The target is a phage tail assembly protein from Listeria, or possibly one domain of it. Its binding site is a largely helical surface with adjoining loops, and the binder is an antibody Fv made of heavy-chain and light-chain variable domains.

Target sequence: MEIRLMKENEKQGVLYKKNKTTMFDAMVGMEYNIRQVERFAGKDEMELTNTYEGIMLQMEGTKDAAKFLVTAFDNQFSVDDVLKGITREDFAGVVNGVLFEVMGGNTDETKKEQK

Starting design: VH: QVQLVQSGAEVKKPGASVKVSCKGSGYSSTNSFMHWVRQAPGQRLEWIGEIDLGNGDTRYNQKFKGRVTLTVDISASTAYMELSSLRSEDTAVYYCAREYFIFIPLGIWGQGTLVTVSS VL: DVVMTQSPLSLPVTPGEPASISCRSSQSLILNELFSQLNWYLQKPGQSPQLLIYGGSYRFSGVPDRFSGSGSGTDFTLKISRVEAEDVGVYYCMQFKQSPYTFGQGTKVEIK

This is the structural model for those sequences.
């Protein structure tokens, strides 16, 4: 699996690789997933964006997601590198992609053939 | 928590079409799937298909391919299921259900929409 | 298609007693040793289905701890350690290993 983090002096960003995922990575991924489910369960979108408590939960969740990426890539970069190196728009997709991969996900993309 | 609100009950004649809406309340632009499921009276739940809310890509249960169309209006936070060439066997409650996280498909469900097909 | 088979289809229970529901798939649902691509749902009378268990054994947030899921591969079990009146309804297992996603027949749990 790979991740590309933007850096100020790097036009294409820095590419980080991990060639082999282990059961440790799957455990880290599953534990992260459980924490996020528990953090946000029972709260609607308005509650999360319009209250102090909701905003703090989102910040906590974002920091935890960045820490998950650091751990999954064997500490090749820092939490700060993640938070500065991925756009806000891309962040959730990158995290979910890595989480899916460390869990051994290999969902076939058959949607286009079914049209 | 995401709240899913579906359009009201419909009564249709055989051969007609129905379009059911499913409105979410404030959701992110991340890739996420909306699923559609139906339940005929006294029957098990049946998966109809899914749509990627981020890019509109669809995947259909082959049983319904050719009769079902899933769409999304991202700006309105609303997904749609259209079923054409209705038959009496299509009488069911139709549910939208959203992926909660990437390992929790069909995590949050709408209230259901009864579609009755009778002559 | 992956065939999902539940037993029993009807399960009358006395409040306070345990209940056990079996679900079997025609194919292995293993993603890894920590996760199977199987969910359990409860549909209470007149309501939409609600998620109870995801990944074979993980209790969804807010679900009481009397509910537990176990099993791996092709054989899965949902247990209710002490049935309460609010637990009545139809329980479904669902696989999401491959399209189309498929459900079991349902197990109707009711108070006798």
């Amino acid at each position: 699996m790979e991740i590309r983090l933007m850096k100020e002096n790097e036009k294409q960003g820095v590419l980080y690789k991990k060639n082999k995922t282990t059961m440790f990575d799957a455990m880290v991924g599953m534990e992260y997933n459980i924490r996020q489910v528990e953090r946000f369960a029972g709260k609607d979108e308005m509650e999360l964006t319009n209250t102090y408590e909701g905003i703090m939960l989102q910040m906590e969740g974002t920091k935890d997601a960045a820490k998950f990426l650091v751990t999954a890539f064997d500490n090749q970069f820092s939490v700060d590198d993640v938070l500065k190196g991925i756009t806000r728009e891309d962040f959730a997709g990158v995290v979910n992609g890595v989480l899916f991969e460390v869990m051994g996900g290999n969902t076939d993309e058959t949607k286009k053939e079914q049209k | 928590q995401v709240q899913l609100v579906q359009s009201g009950a419909e009564v249709k004649k055989p051969g007609a079409s129905v379009k059911v809406s499913c409105k979410g309340s404030g959701y992110s632009s991340t890739n996420s799937f909306m699923h559609w499921v139906r339940q005929a009276p006294g029957q098990r739940l049946e998966w109809i298909g899914e749509i990627d809310l981020g890019n509109g890509d669809t995947r259909y249960n082959q049983k319904f391919k050719g009769r079902v169309t899933l769409t999304v209006d991202i700006s309105a936070s609303t997904a749609y299921m259209e079923l054409s060439s209705l038959r009496s066997e299509d009488t069911a409650v139709y549910y939208c259900a959203r992926e909660y996280f990437i390992f929790i498909p069909l995590g949050i469900w709408g209230q259901g929409t009864l579609v009755t097909v009778s002559s | 298609d992956v065939v999902m088979t539940q037993s029993p289809l009807s399960l009358p229970v006395t409040p306070g007693e345990p209940a056990s529901i079996s679900c079997r798939s025609s194919q292995s649902l293993i993603l890894n040793e920590l996760f199977s691509q199987l969910n359990w749902y409860l549909q209470k009378p007149g309501q939409s289905p609600q998620l109870l268990i995801y990944g074979g054994s993980y209790r969804f947030s807010g679900v009481p701890d009397r509910f537990s899921g176990s099993g791996s591969g092709t054989d899965f079990t949902l247990k209710i350690s002490r049935v309460e009146a609010e637990d009545v309804g139809v329980y479904y297992c669902m696989q999401f290993k491959q399209s189309p996603y498929t459900f079991g027949q349902g197990t109707k749990v009711e108070i006798k």

Every structure and effect reported here comes from a computed prediction of the interface, not from measurement. Residues are numbered sequentially along each chain, without an antibody numbering scheme. Each design is made from the running best, which at first is the starting design.

Do heavy-chain F103W and I104F, with light-chain Y58F, make this antibody a weaker binder in the prediction? Beforehand, heavy-chain F103 rests on target L99, F100 and M103, heavy-chain I104 on target V37, and light-chain Y58 on target M30 and I34.

Yes, it is predicted to be weaker, and the starting design stays. The variant has no reliable pose from which to read new contacts. Two larger side chains may crowd the heavy-chain CDR3 loop, but their effects cannot be separated from the loss of the tyrosine hydroxyl.

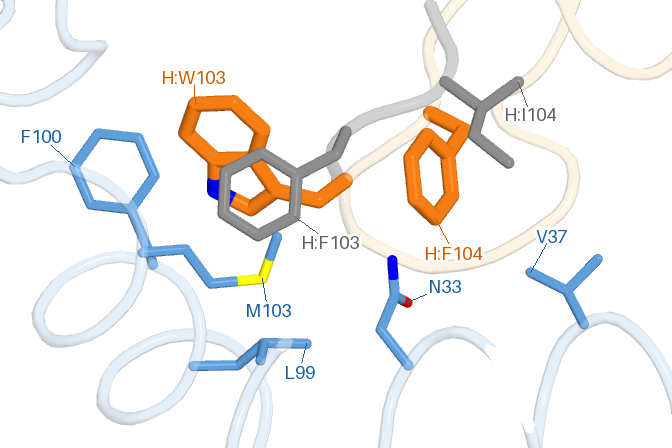
Heavy-chain F103W and I104F, with old side chains in gray, new ones in orange and target residues, including V37, L99, F100 and M103, in blue. Dashes in these pictures mark polar contacts in a single prediction; the text goes by what most predictions agree on, which may be fewer bonds.

Compare a design carrying heavy-chain I104L and light-chain Y58E and F60V with the running best: which is predicted to bind more tightly? Heavy-chain I104 and light-chain F60 both lie against target V37, while light-chain Y58 covers target M30 and I34.

The running best, by a wide predicted margin. The variant cannot be placed with confidence. Putting a charge against nonpolar residues and shrinking a nearby ring could each spoil the packing, though neither is tested alone.

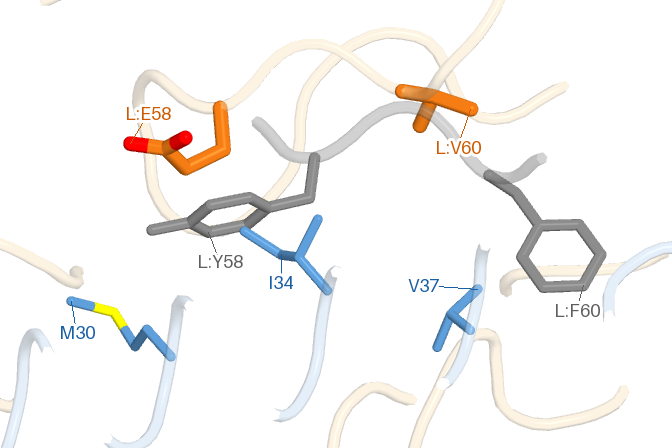
Light-chain Y58E and F60V beside target M30, I34 and V37.

Is modelled binding impaired by heavy-chain D57W with light-chain L34M and F35V? Heavy-chain D57 only grazes target K115. In light-chain CDR1, L34 meets target M23 and M27, and F35 meets target M30 and M103.

Yes, predicted binding is severely impaired, and the new contacts are uncertain. Methionines pack well against aromatic rings, so losing light-chain F35 is a plausible cause, although the other mutations may contribute.

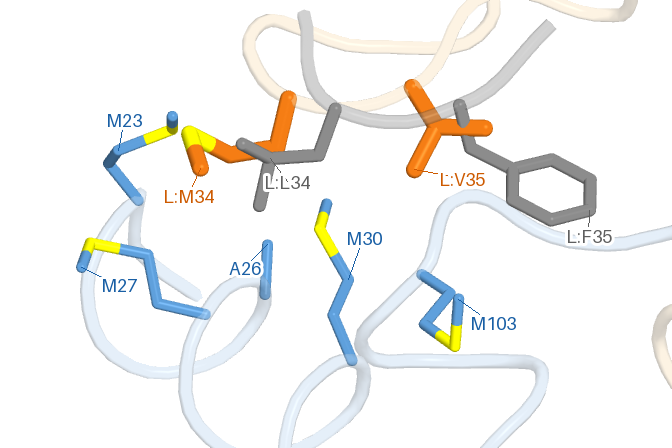
Light-chain L34M and F35V with target M23, M27, M30 and M103.

Does heavy-chain F101I bring about stronger predicted binding than that of the running best? The original ring, in CDR3, lies over target Q36 and V37.

No, modelled binding weakens sharply, and no dependable pose emerges. Isoleucine branches close to the backbone and may fit poorly where a flat ring lies along the helix, even though both are hydrophobic.

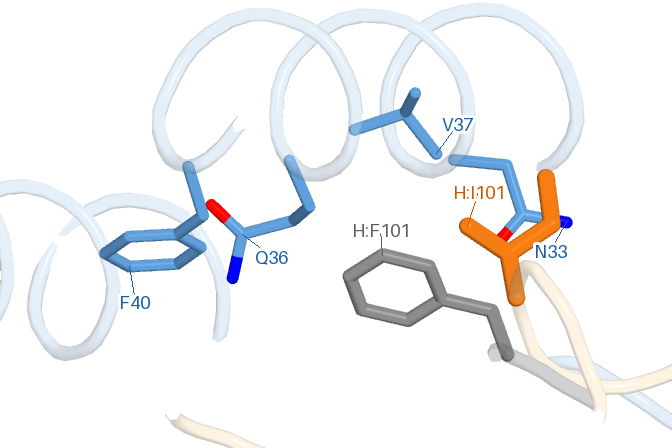
Heavy-chain F101I near target N33, Q36, V37 and F40.

What's the verdict on heavy-chain F33Y, Y100V and I102L? Of these, F33 has no steady target partner, Y100 touches target V37 and hydrogen bonds to the backbone of target A41, and I102 sits against target N96, L99 and F100.

Unfavorable, with much weaker binding expected. The pose is too uncertain to interpret. Valine probably cannot span the distance that the tyrosine ring covers, but the result belongs to all three mutations.

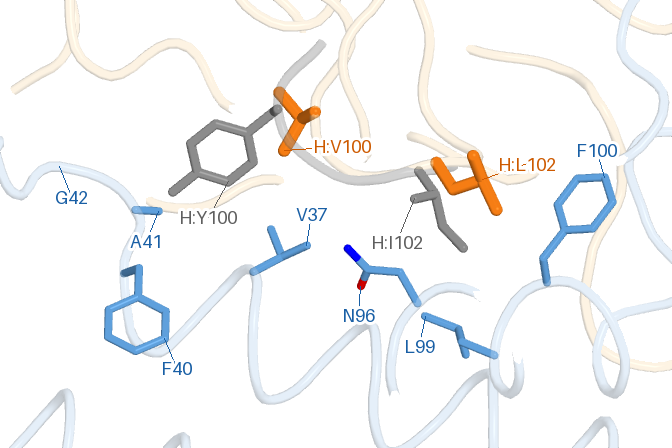
Heavy-chain I102L and Y100V with target V37, A41, N96, L99 and F100.

Is heavy-chain Y100F expected to make the antibody a weaker binder? The mutation removes the hydroxyl from the tyrosine that contacts target V37 and bonds to the backbone of target A41.

No, it is predicted to be a stronger one, and this design becomes the running best. The pose shifts, and the phenylalanine nestles against target V37, F40 and A41. Heavy-chain E99 gains a salt bridge to target K112 and light-chain F60 reaches target A41, while heavy-chain R59 leaves target Q114. This nonpolar patch seems to reward close ring packing more than the lost hydrogen bond.

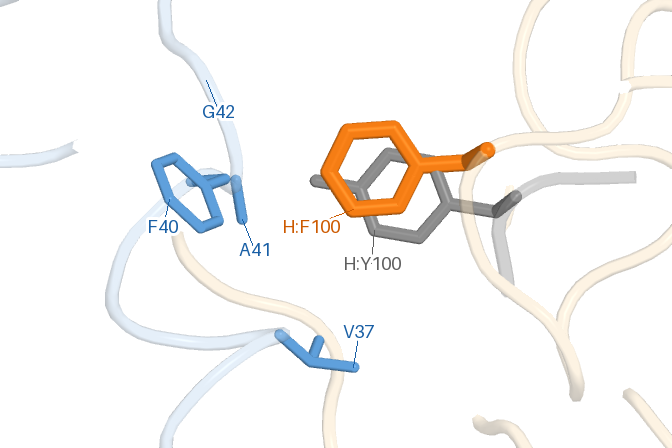
Heavy-chain Y100F beside target V37, F40, A41 and G42.

Compare the heavy-chain F100L design with the running best, whose ring lies on target V37, F40 and A41: which is expected to bind more tightly?

The running best, by far, in the prediction. Leucine keeps no steady contact with the target, and a new contact between heavy-chain R59 and target T110 does not compensate. The position apparently needs the reach and broad face of a ring.

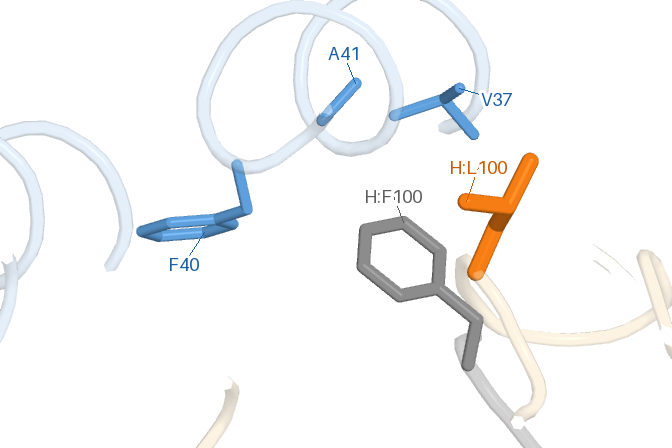
Heavy-chain F100L with target V37, F40 and A41.

Is predicted binding impaired by light-chain Y58G? This CDR2 tyrosine lies across target M30 and I34.

Yes, computed binding is greatly impaired, with no trustworthy pose. Glycine leaves no side chain to cover these hydrophobic residues and may also loosen the loop.

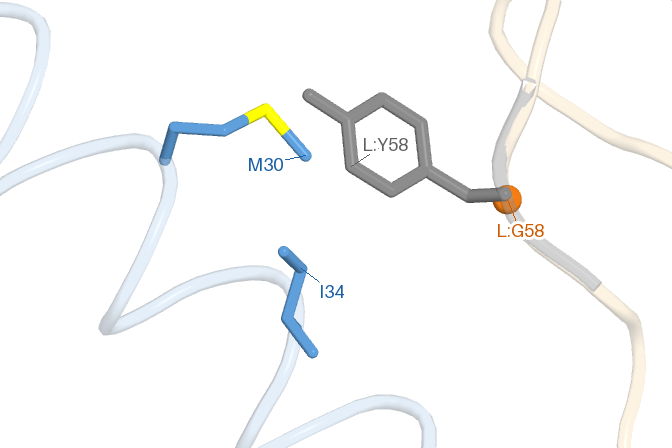
Light-chain Y58G, laid onto the earlier design's pose, with target M30 and I34.

Does light-chain L31A bring about stronger computed binding than that of the running best? The leucine, in CDR1, leans on target M103.

No, predicted binding falls steeply. The variant's placement is unresolved, but alanine is probably too short to preserve the packing against that methionine.

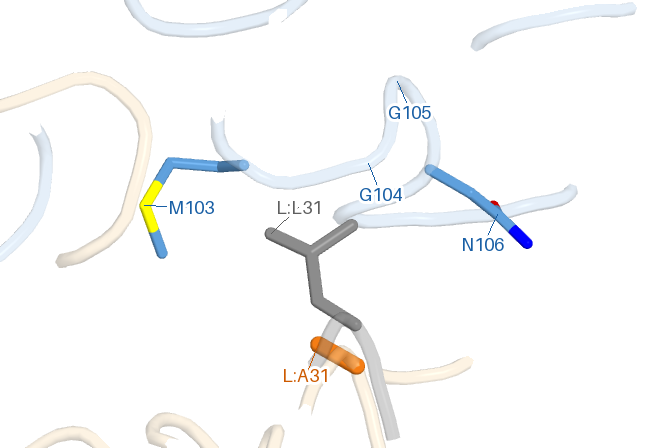
Light-chain L31A near target M103, G104, G105 and N106.

What's the verdict on heavy-chain N31G? This CDR1 asparagine only brushes target A92.

Unfavorable: modelled binding is far weaker, and the pose is uncertain. So slight a contact does not explain the loss. Glycine may make the loop too flexible to hold its shape.

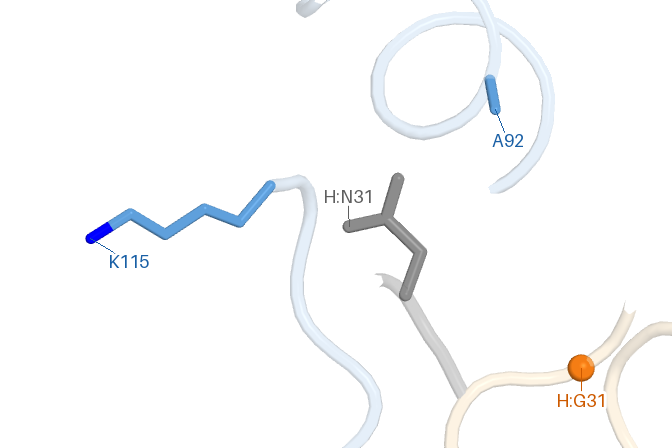
Heavy-chain N31G, laid onto the earlier design's pose, with target A92 and K115.

Is heavy-chain S29F predicted to make the antibody a weaker binder? The serine, also in CDR1, has no consistent contact with the target.

No, the prediction is for a stronger one, and S29F joins heavy-chain Y100F in the running best. The phenylalanine has no steady target partner either, so contacts do not account for the gain. Antibodies often bury a hydrophobic residue here, and the ring may support the loop from within.

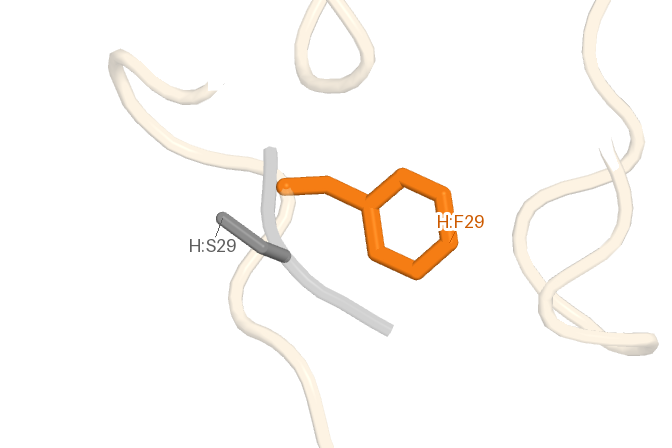
Heavy-chain S29F, with no target residue close enough to be drawn.

Compare a design carrying heavy-chain N31H, F100I and I102E with the running best: which has the tighter predicted binding? Heavy-chain N31 lightly touches target A92, G93, N96 and K115, heavy-chain F100 covers target V37, F40 and A41, and heavy-chain I102 meets target N96 and F100.

The running best is expected to bind far more tightly. The variant yields no reliable contacts. Losing the ring at heavy-chain 100 echoes the leucine result, and a charge beside target F100 may add a penalty, but the individual costs are unknown.

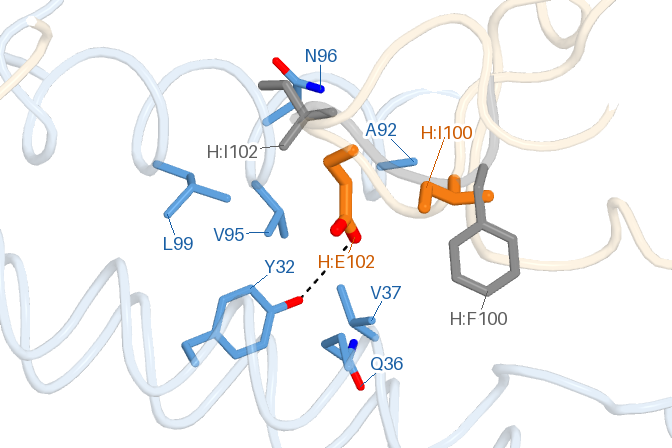
Heavy-chain I102E and F100I among target Q36, V37, N96 and L99.

Is modelled binding impaired by heavy-chain F101N? In the running best, this phenylalanine rests on target Q36.

Yes, predicted binding is impaired, and the design is set aside. The asparagine hydrogen bonds to target N33, but the packing on target Q36 goes, and heavy-chain I104 loses touch with target V37. In this setting, the new bond seems not to repay the lost packing.

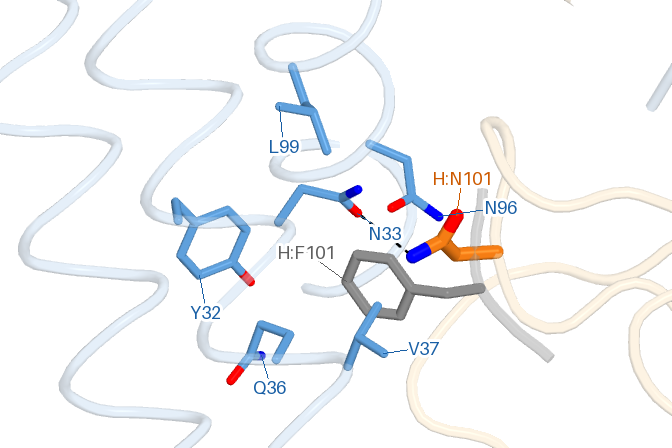
Heavy-chain F101N near target N33, Q36 and V37.

Does light-chain S36N bring about stronger predicted binding than that of the running best? This CDR1 serine makes no lasting contact with the target.

No, computed binding is much weaker, and no pose can be assigned confidently. The contacts offer no explanation, though a larger side chain might disturb the loop that carries light-chain L31, L34 and F35.

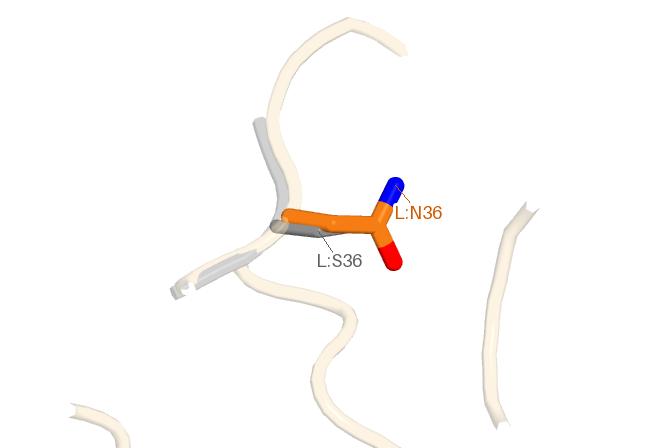
Light-chain S36N, with no target residue near enough to be shown.

What's the verdict on heavy-chain F33D, F101N and F103L? Of these, F33 now lies against target K111 and K112, F101 against target Q36, and F103 against target N33, L99, F100 and M103.

Favorable: predicted binding improves greatly, and all three mutations enter the running best. Heavy-chain D33 forms a salt bridge with target K112, as does heavy-chain E50. Heavy-chain N101 hydrogen bonds to target N33, and heavy-chain L103 fits against target N33, L99 and M103. Heavy-chain N31 settles onto target A92, while heavy-chain I104 again loses target V37.

Because heavy-chain F101N is unfavorable alone, the gain presumably depends on one or both of its companions. An acid suits the target lysine, and a smaller residue at heavy-chain 103 may let the loop seat better, but neither mutation is isolated.

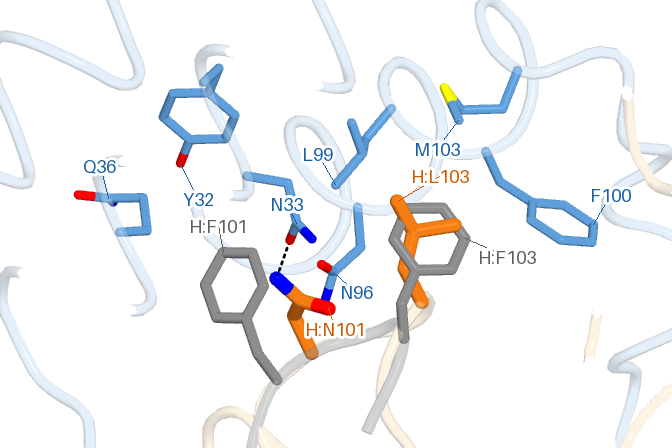
Heavy-chain F103L and F101N with target N33, Q36, L99, F100 and M103.

Which design is best overall? It is the one carrying heavy-chain S29F, F33D, Y100F, F101N and F103L with the light chain unchanged, and it is predicted to bind far better than the start.

Final design: VH: QVQLVQSGAEVKKPGASVKVSCKGSGYSFTNSDMHWVRQAPGQRLEWIGEIDLGNGDTRYNQKFKGRVTLTVDISASTAYMELSSLRSEDTAVYYCAREFNILIPLGIWGQGTLVTVSS VL: DVVMTQSPLSLPVTPGEPASISCRSSQSLILNELFSQLNWYLQKPGQSPQLLIYGGSYRFSGVPDRFSGSGSGTDFTLKISRVEAEDVGVYYCMQFKQSPYTFGQGTKVEIK

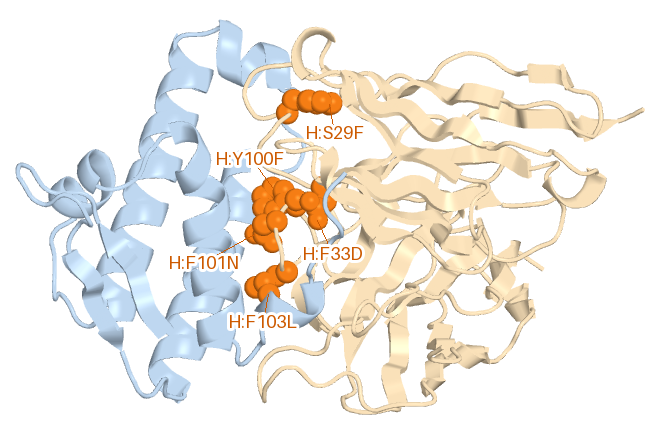
The whole final complex, with the target in pale blue, the binder in pale orange and side chains that differ from the start as orange spheres.

What does this target want from a binder? The predictions favor well-fitted hydrophobic packing on its helices. Heavy-chain 100 does best as phenylalanine, against target V37, F40 and A41, while aliphatic heavy-chain I102 and L103 cover target N96, L99, F100 and M103. Light-chain L31, L34, F35, Y58 and F60 supply large nonpolar surfaces for the target's methionines, I34 and V37.

Around that core, the favored design surrounds target K112 with acidic heavy-chain D33, E50 and D52, and pairs heavy-chain R98 with target E45. It also bonds heavy-chain N101 to target N33, a choice supported only in combination. Away from direct contact, phenylalanine is favored over serine at heavy-chain 29.

The predictions argue against aliphatic replacements at heavy-chain 100, isoleucine at heavy-chain 101, and trimming light-chain L31 or Y58. Charges facing the hydrophobic patches also look unfavorable, though they appear only alongside other mutations. Loop residues with little contact, such as heavy-chain N31 and light-chain S36, deserve care as well, since a single mutation at either can cost much of the predicted binding.